# Substitutions in a minibinder against an Eggerthellaceae phosphocarrier protein

The target is a phosphocarrier protein from Eggerthellaceae, or possibly one domain of it. Its binding site is mostly helical and rich in methionine, and the binder is an 85-residue helical minibinder.

Target sequence: MFSEKVTLVNPQGFHMRPASLIVAEVGKHDATVTIVRDGNEIPGNSLMAMMAAGIKCGEEIEIRAEGPEEEAAGRAIVDFIASGMGD

Starting binder: SRFMAKLAGEMDKVAGSMHRNVANPGLSDDQIRRRFRRDLRKLEKAFYRLLKEFPGVDRKAAIEKYEYLRDLMIDGLEELLDERN

Predicted structure:
Amino acid sequence: MFSEKVTLVNPQGFHMRPASLIVAEVGKHDATVTIVRDGNEIPGNSLMAMMAAGIKCGEEIEIRAEGPEEEAAGRAIVDFIASGMGD
Amino acid sequence: SRFMAKLAGEMDKVAGSMHRNVANPGLSDDQIRRRFRRDLRKLEKAFYRLLKEFPGVDRKAAIEKYEYLRDLMIDGLEELLDERN
């Protein structure tokens, strides 16, 4: 299982555009991606669940990925978040 | 909860349709907005059906969460349309 913590650095945090890109990236991989915030699991394939969580700039979250492509999926998502999600 | 999971699923269907329409070069912004408003009306009906199916849910809190997420989608559509043009 891939597991790595990452901190959001973009001012708006998870909003429509980056959340949509995460869901699309997750869909490219044979892996189940879960975002964990304060022990709460958020499915990485659910745009509206990510938006509902309201994760903000400066928050640290954990990215978990499990499956045949867990390393590629987890790395892609972590790196995207760490880079500021294109903002 | 099973209620929130089902609501998220219904909302993700609307968000998916929204993204497909924004990606369609054959649709104008106004056509996309019209389709989105129609999908929002269907979502509202689905939401109140779910409330009936889960009578133990805190009704006021569920309505507030639904309205918040709906408004996020509305703002999100305008964000996507701005980038489109």

The site combines the target's M16, R17 and S20 with a stretch from loop residue S46 through helical L47, M48, A49, M51 and A52. The binder meets it with helices 1 and 3. All structures and binding outcomes here are computed, with no experimental measurements behind them.

Each variant is built on the running best and compared with it. Substitutions always refer to the binder.

## D12E + L69Y

With D12E + L69Y, predicted affinity falls far below that of the starting design. In helix 1, D12 hydrogen bonds to the target's S46 and the backbone of L47 and M48, while L69 in helix 3 rests against M48 and A52. Both replacements are larger and could disturb that fit, but the variant has no reliable placement on the target, and neither can be singled out.

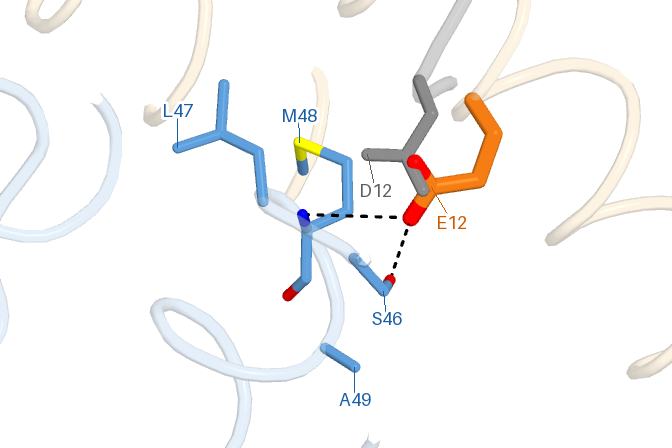
D12E near the target's S46, L47, M48 and A49, with the old side chain gray, the new one orange and target residues blue. Only one of the repeated predictions is pictured each time, with dashes for its possible hydrogen bonds; only those that persist from model to model count as bonds in the text.

## A8E + E83F

Applied to this binder, A8E + E83F is predicted to be neutral for binding. Position 8 in helix 1 goes from grazing the target's S46 and M48 to grazing A49. In helix 3, E83 gives up a salt bridge with the target's R17, and the phenylalanine lies against that arginine instead, perhaps making up the loss.

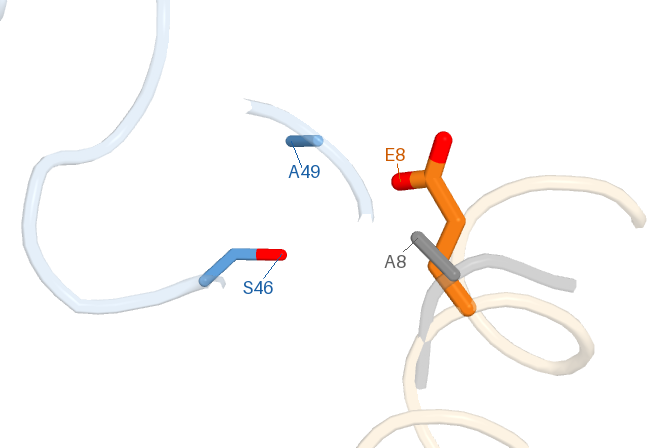
A8E beside the target's S46 and A49.

## G76F

The computed call on G76F is strongly favorable, and it becomes the running best. Glycine in helix 3 only brushes the target's M16, whereas phenylalanine settles against M16, R17 and S20. The ring probably fills empty space, and replacing glycine may also steady the helix.

Other contacts shift too. The binder's K65 gains a hydrogen bond to the target's A52 backbone, L69 reaches M51, and L72 reaches M16. Meanwhile the binder's M18 leaves M16, and hydrogen bonds from H19 to the target's S20 and from E79 to its H15 disappear.

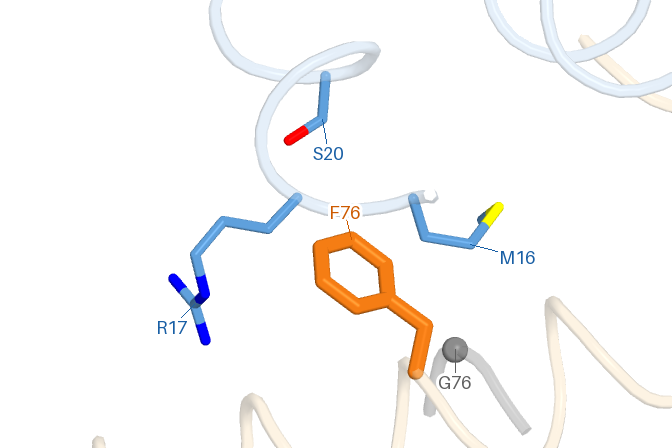
G76F with the target's M16, R17 and S20.

## E67R + L72Q

For E67R + L72Q, predicted binding moves upward, and both substitutions join G76F in the running best. Both lie in helix 3, where position 67 has no lasting target contact before or after. L72 touches the target's M16, while glutamine touches both M16 and M51. Its flexible chain may fit better between the methionines, though the charge reversal at 67 could also contribute.

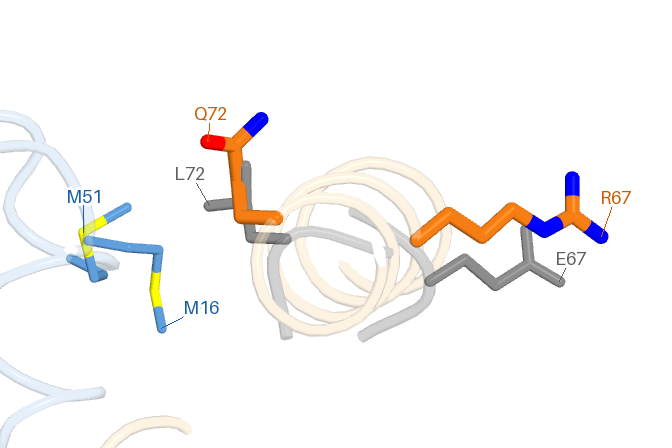
L72Q and E67R, shown with the target's M16 and M51.

## E64A

With E64A, predicted affinity stays about level with the running best. Neither residue at this helix 3 position holds a contact with the target, which probably explains why the charge is dispensable.

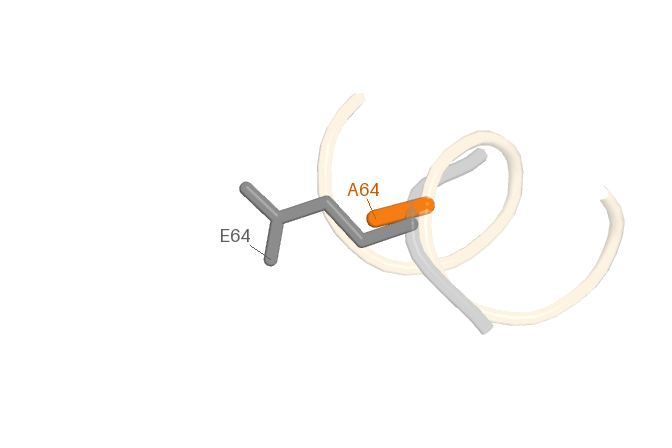
E64A, with no target residue close enough to draw.

## M73G

M73G is predicted to be highly detrimental to binding. M73 in helix 3 nestles against the target's M48, while glycine merely skims M16. The binder's L69 also loses M48, and Q72 loses M16. Removing the side chain likely hollows out a shared hydrophobic patch, and glycine may loosen the helix as well.

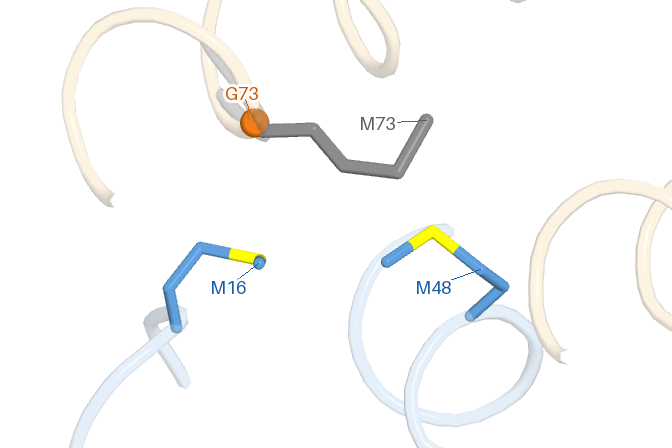
M73G with the target's M16 and M48.

## K45P

The computed verdict on K45P is neutral. This helix 2 position makes no sustained target contact as lysine or proline. Proline usually disrupts helices, so an unchanged binding prediction is no assurance that the fold is as stable.

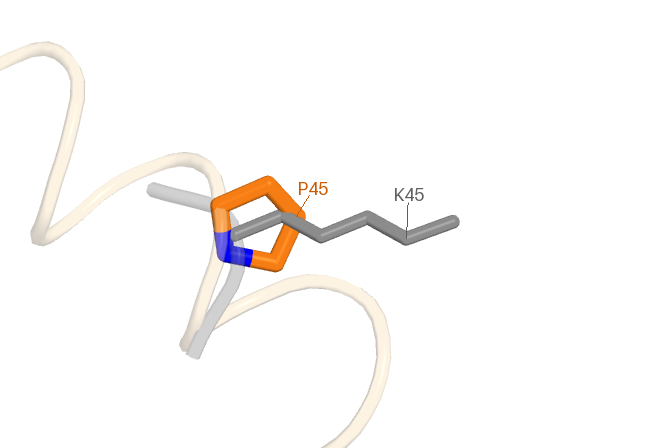
K45P, with no target residue near enough to show.

## D12S + E79W

D12S + E79W sends predicted binding sharply downward, and no dependable complex emerges. Serine is shorter than D12 and uncharged, so it may miss the hydrogen bonds to the target's S46, L47 and M48. Tryptophan cannot form the salt bridge that E79, in helix 3, makes with the target's R17 in the running best. Either loss could matter.

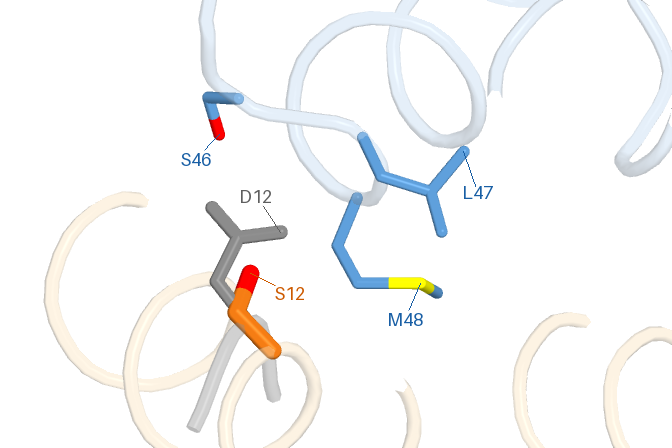
D12S beside the target's S46, L47 and M48.

## D12N + L69I

Predicted affinity is greatly diminished with D12N + L69I, and the binder's position on the target becomes uncertain. Asparagine keeps the shape of D12 but lacks its charge, which may weaken hydrogen bonding to the target's backbone. Isoleucine branches closer to the main chain than L69 and may fit less well against the target's M48, M51 and A52. The two effects cannot be separated.

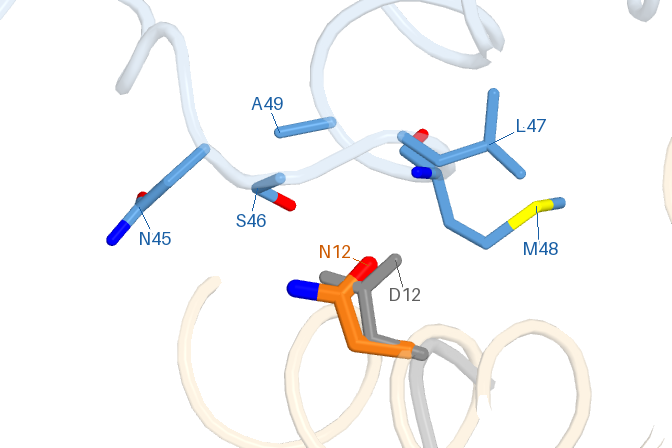
D12N, with the variant laid onto the earlier design's pose, near the target's N45, S46, L47, M48 and A49.

## I32V

I32V is expected to be neutral for binding. It trims a hydrophobic side chain in helix 2, and neither form engages the target in any lasting way.

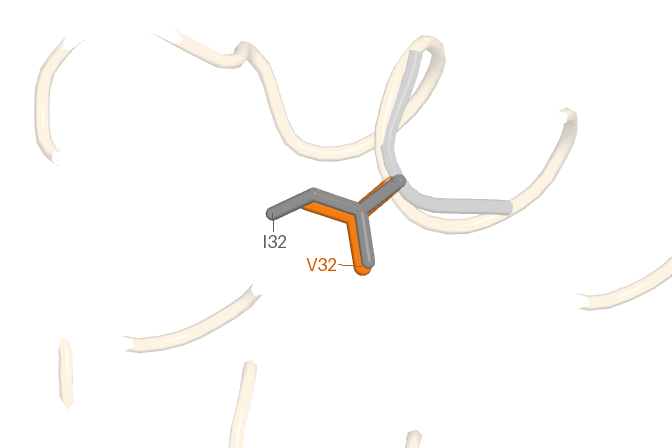
I32V, with no target residue within drawing range.

## F76Q

For F76Q, the prediction is strongly unfavorable. Glutamine keeps contact with the target's M16 but gives up R17 and S20, and the binder's L69 slips off M48. Since glycine also does poorly here, the position seems to need a broad ring surface that a slender polar chain cannot supply.

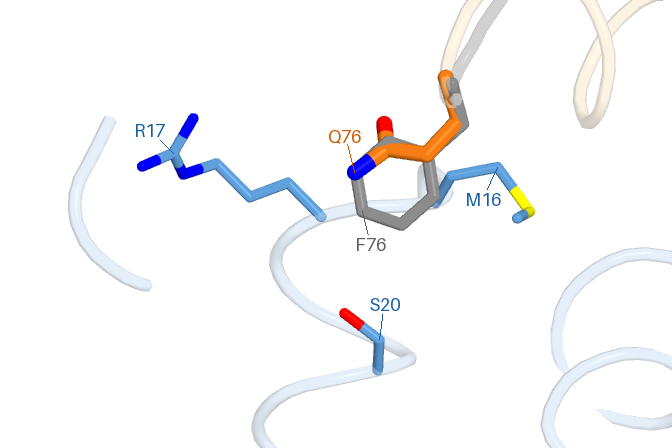
F76Q with the target's M16, R17 and S20.

## R37Q + D82H

R37Q + D82H moves predicted binding in neither direction. Position 37 in helix 2 and position 82 in helix 3 lack persistent target contacts before and after, so their charges appear to matter little to the interface.

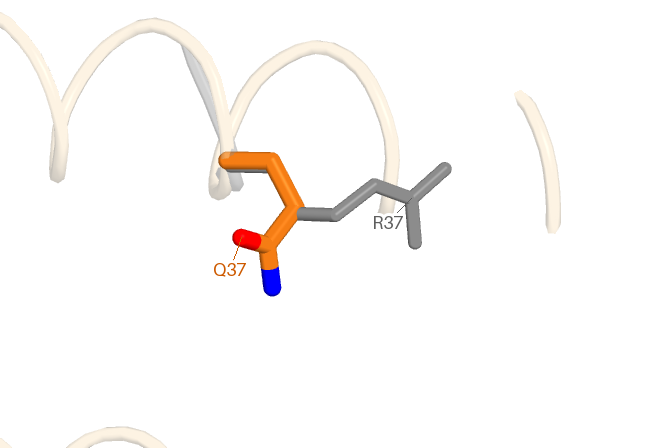
R37Q, with no target residue close enough to appear.

## Q72I

With Q72I, predicted affinity drops below the running best. Isoleucine still touches the target's M16 and M51, and the binder's K65 gains side-on contact with A52, but F76 loses S20. The stiffer, branched side chain may nudge the helix away from its preferred seat.

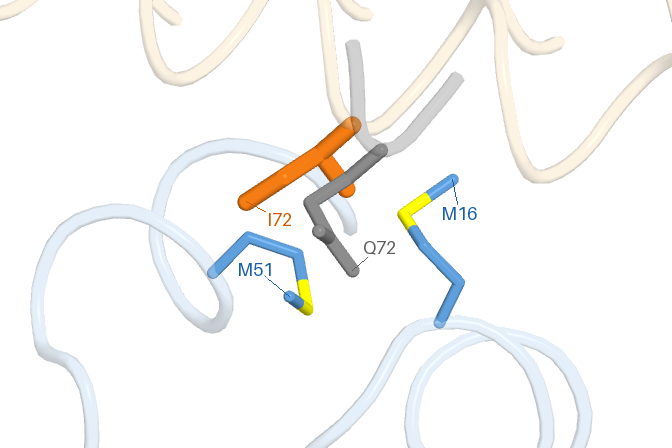
Q72I beside the target's M16 and M51.

## D12M

On its own, D12M is predicted to be severely detrimental, leaving no trustworthy bound arrangement. Methionine cannot reproduce the aspartate's hydrogen bonds to the target's S46 and the backbone of L47 and M48. Backbone NH groups at the start of a helix are natural partners for a carboxylate, so D12 probably acts as an anchor. That reading also fits the paired variants carrying glutamate, serine and asparagine.

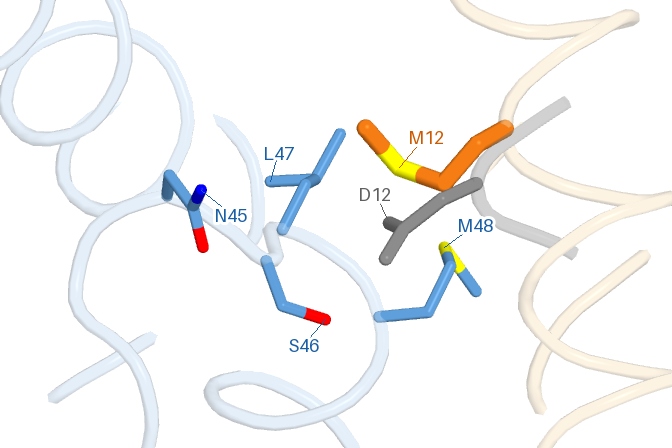
D12M near the target's N45, S46, L47 and M48.

## K6E + N21F

The modelled effect of K6E + N21F is neutral. One reverses a charge and the other adds a ring, but neither helix 1 position keeps up a target contact in either form. Unlike the phenylalanine at 76, this one finds no steady partner on the target.

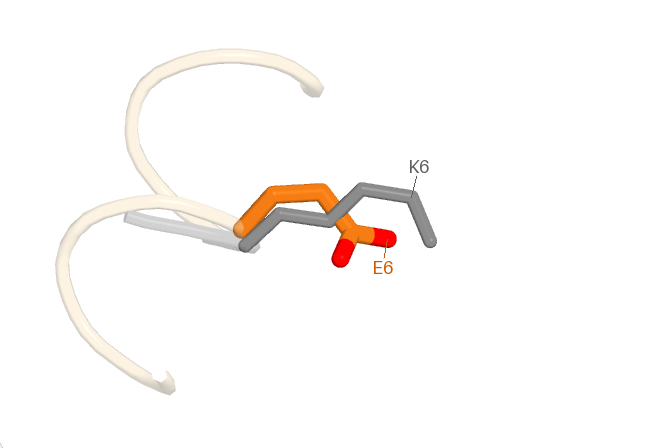
K6E, with no target residue nearby to draw.

## Q72Y

Q72Y takes predicted binding steeply downward. Tyrosine retains the target's M16 and M51, yet the binder's F76 again loses S20. A rigid ring may crowd its neighbor one helical turn away, although the contacts alone do not explain why tyrosine costs more than isoleucine.

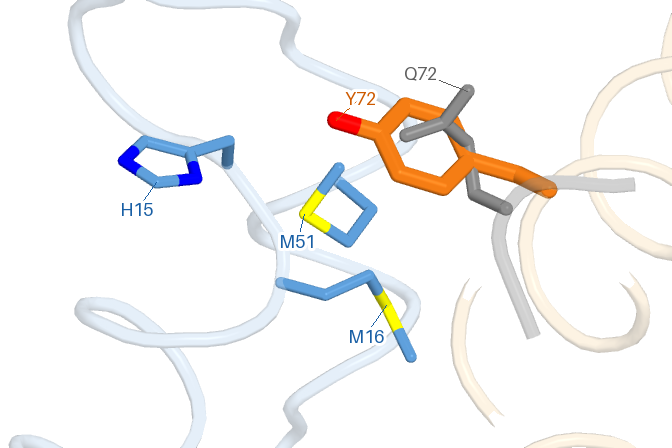
Q72Y with the target's H15, M16 and M51.

## Q72H + M73Y

With Q72H + M73Y, predicted affinity is far below the running best, and the complex cannot be modelled with confidence. Two rings replace the flexible chains that meet the target's M16 and M51 (Q72) and M48 (M73). Crowding is plausible, but it could come from either substitution.

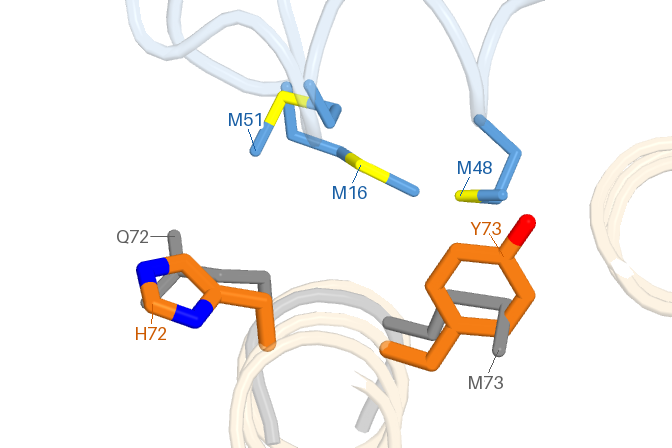
M73Y and Q72H with the target's M16, M48 and M51.

## E79D

E79D is predicted to leave binding about the same. The shorter aspartate loses the salt bridge and only just reaches the target's R17. That bridge therefore looks dispensable, perhaps because the binder's E83 can also pair with R17.

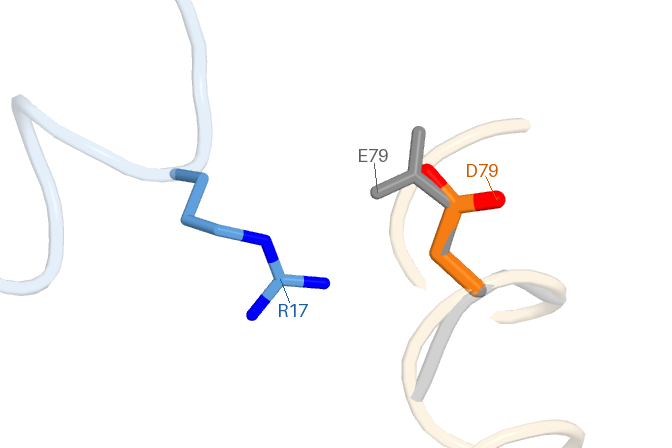
E79D beside the target's R17.

## Q72K + F76W

The computed call on Q72K + F76W is neutral, so the running best stands. Lysine, like glutamine, is flexible with a polar tip, and it keeps the target's M16 and M51. Tryptophan covers M16 and R17 but not S20, so that last contact is evidently not essential. Both substitutions preserve the character of their positions, though opposing effects could be cancelling.

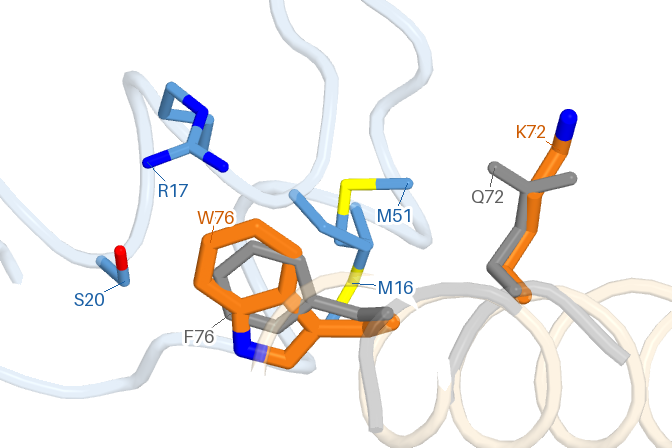
F76W and Q72K with the target's M16, R17, S20 and M51.

## The final design

The best design overall carries E67R + L72Q + G76F. It is predicted to bind far better than the starting binder, with a confidently modelled interface.

Final binder: SRFMAKLAGEMDKVAGSMHRNVANPGLSDDQIRRRFRRDLRKLEKAFYRLLKEFPGVDRKAAIEKYRYLRDQMIDFLEELLDERN

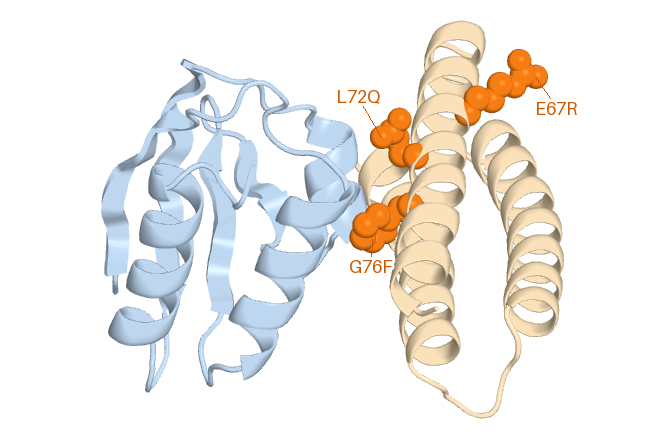
The whole final complex, with the target pale blue, the binder pale orange and side chains that differ from the start as orange spheres.

## What this target wants from a binder

The predictions favor aspartate at binder position 12, hydrogen bonded to the target's S46 and the backbone of L47 and M48. Every variant replacing it fares much worse, though only methionine is tested alone.

They also favor close hydrophobic cover for the target's methionines. The binder's A8, M11, L69 and M73 gather around M48, with L69 extending to M51 and A52, and K65 hydrogen bonding to the A52 backbone. Glycine at 73 is one to avoid. Position 76 suits an aromatic ring against the target's M16 and R17, rather than glycine or glutamine. Position 72 appears to prefer a flexible, polar-tipped chain against M16 and M51, with isoleucine and especially tyrosine disfavored.

The binder's E79 and E83 both pair with the target's R17, but each salt bridge seems individually expendable. Substitutions confined to positions away from the target leave predicted binding about where it was.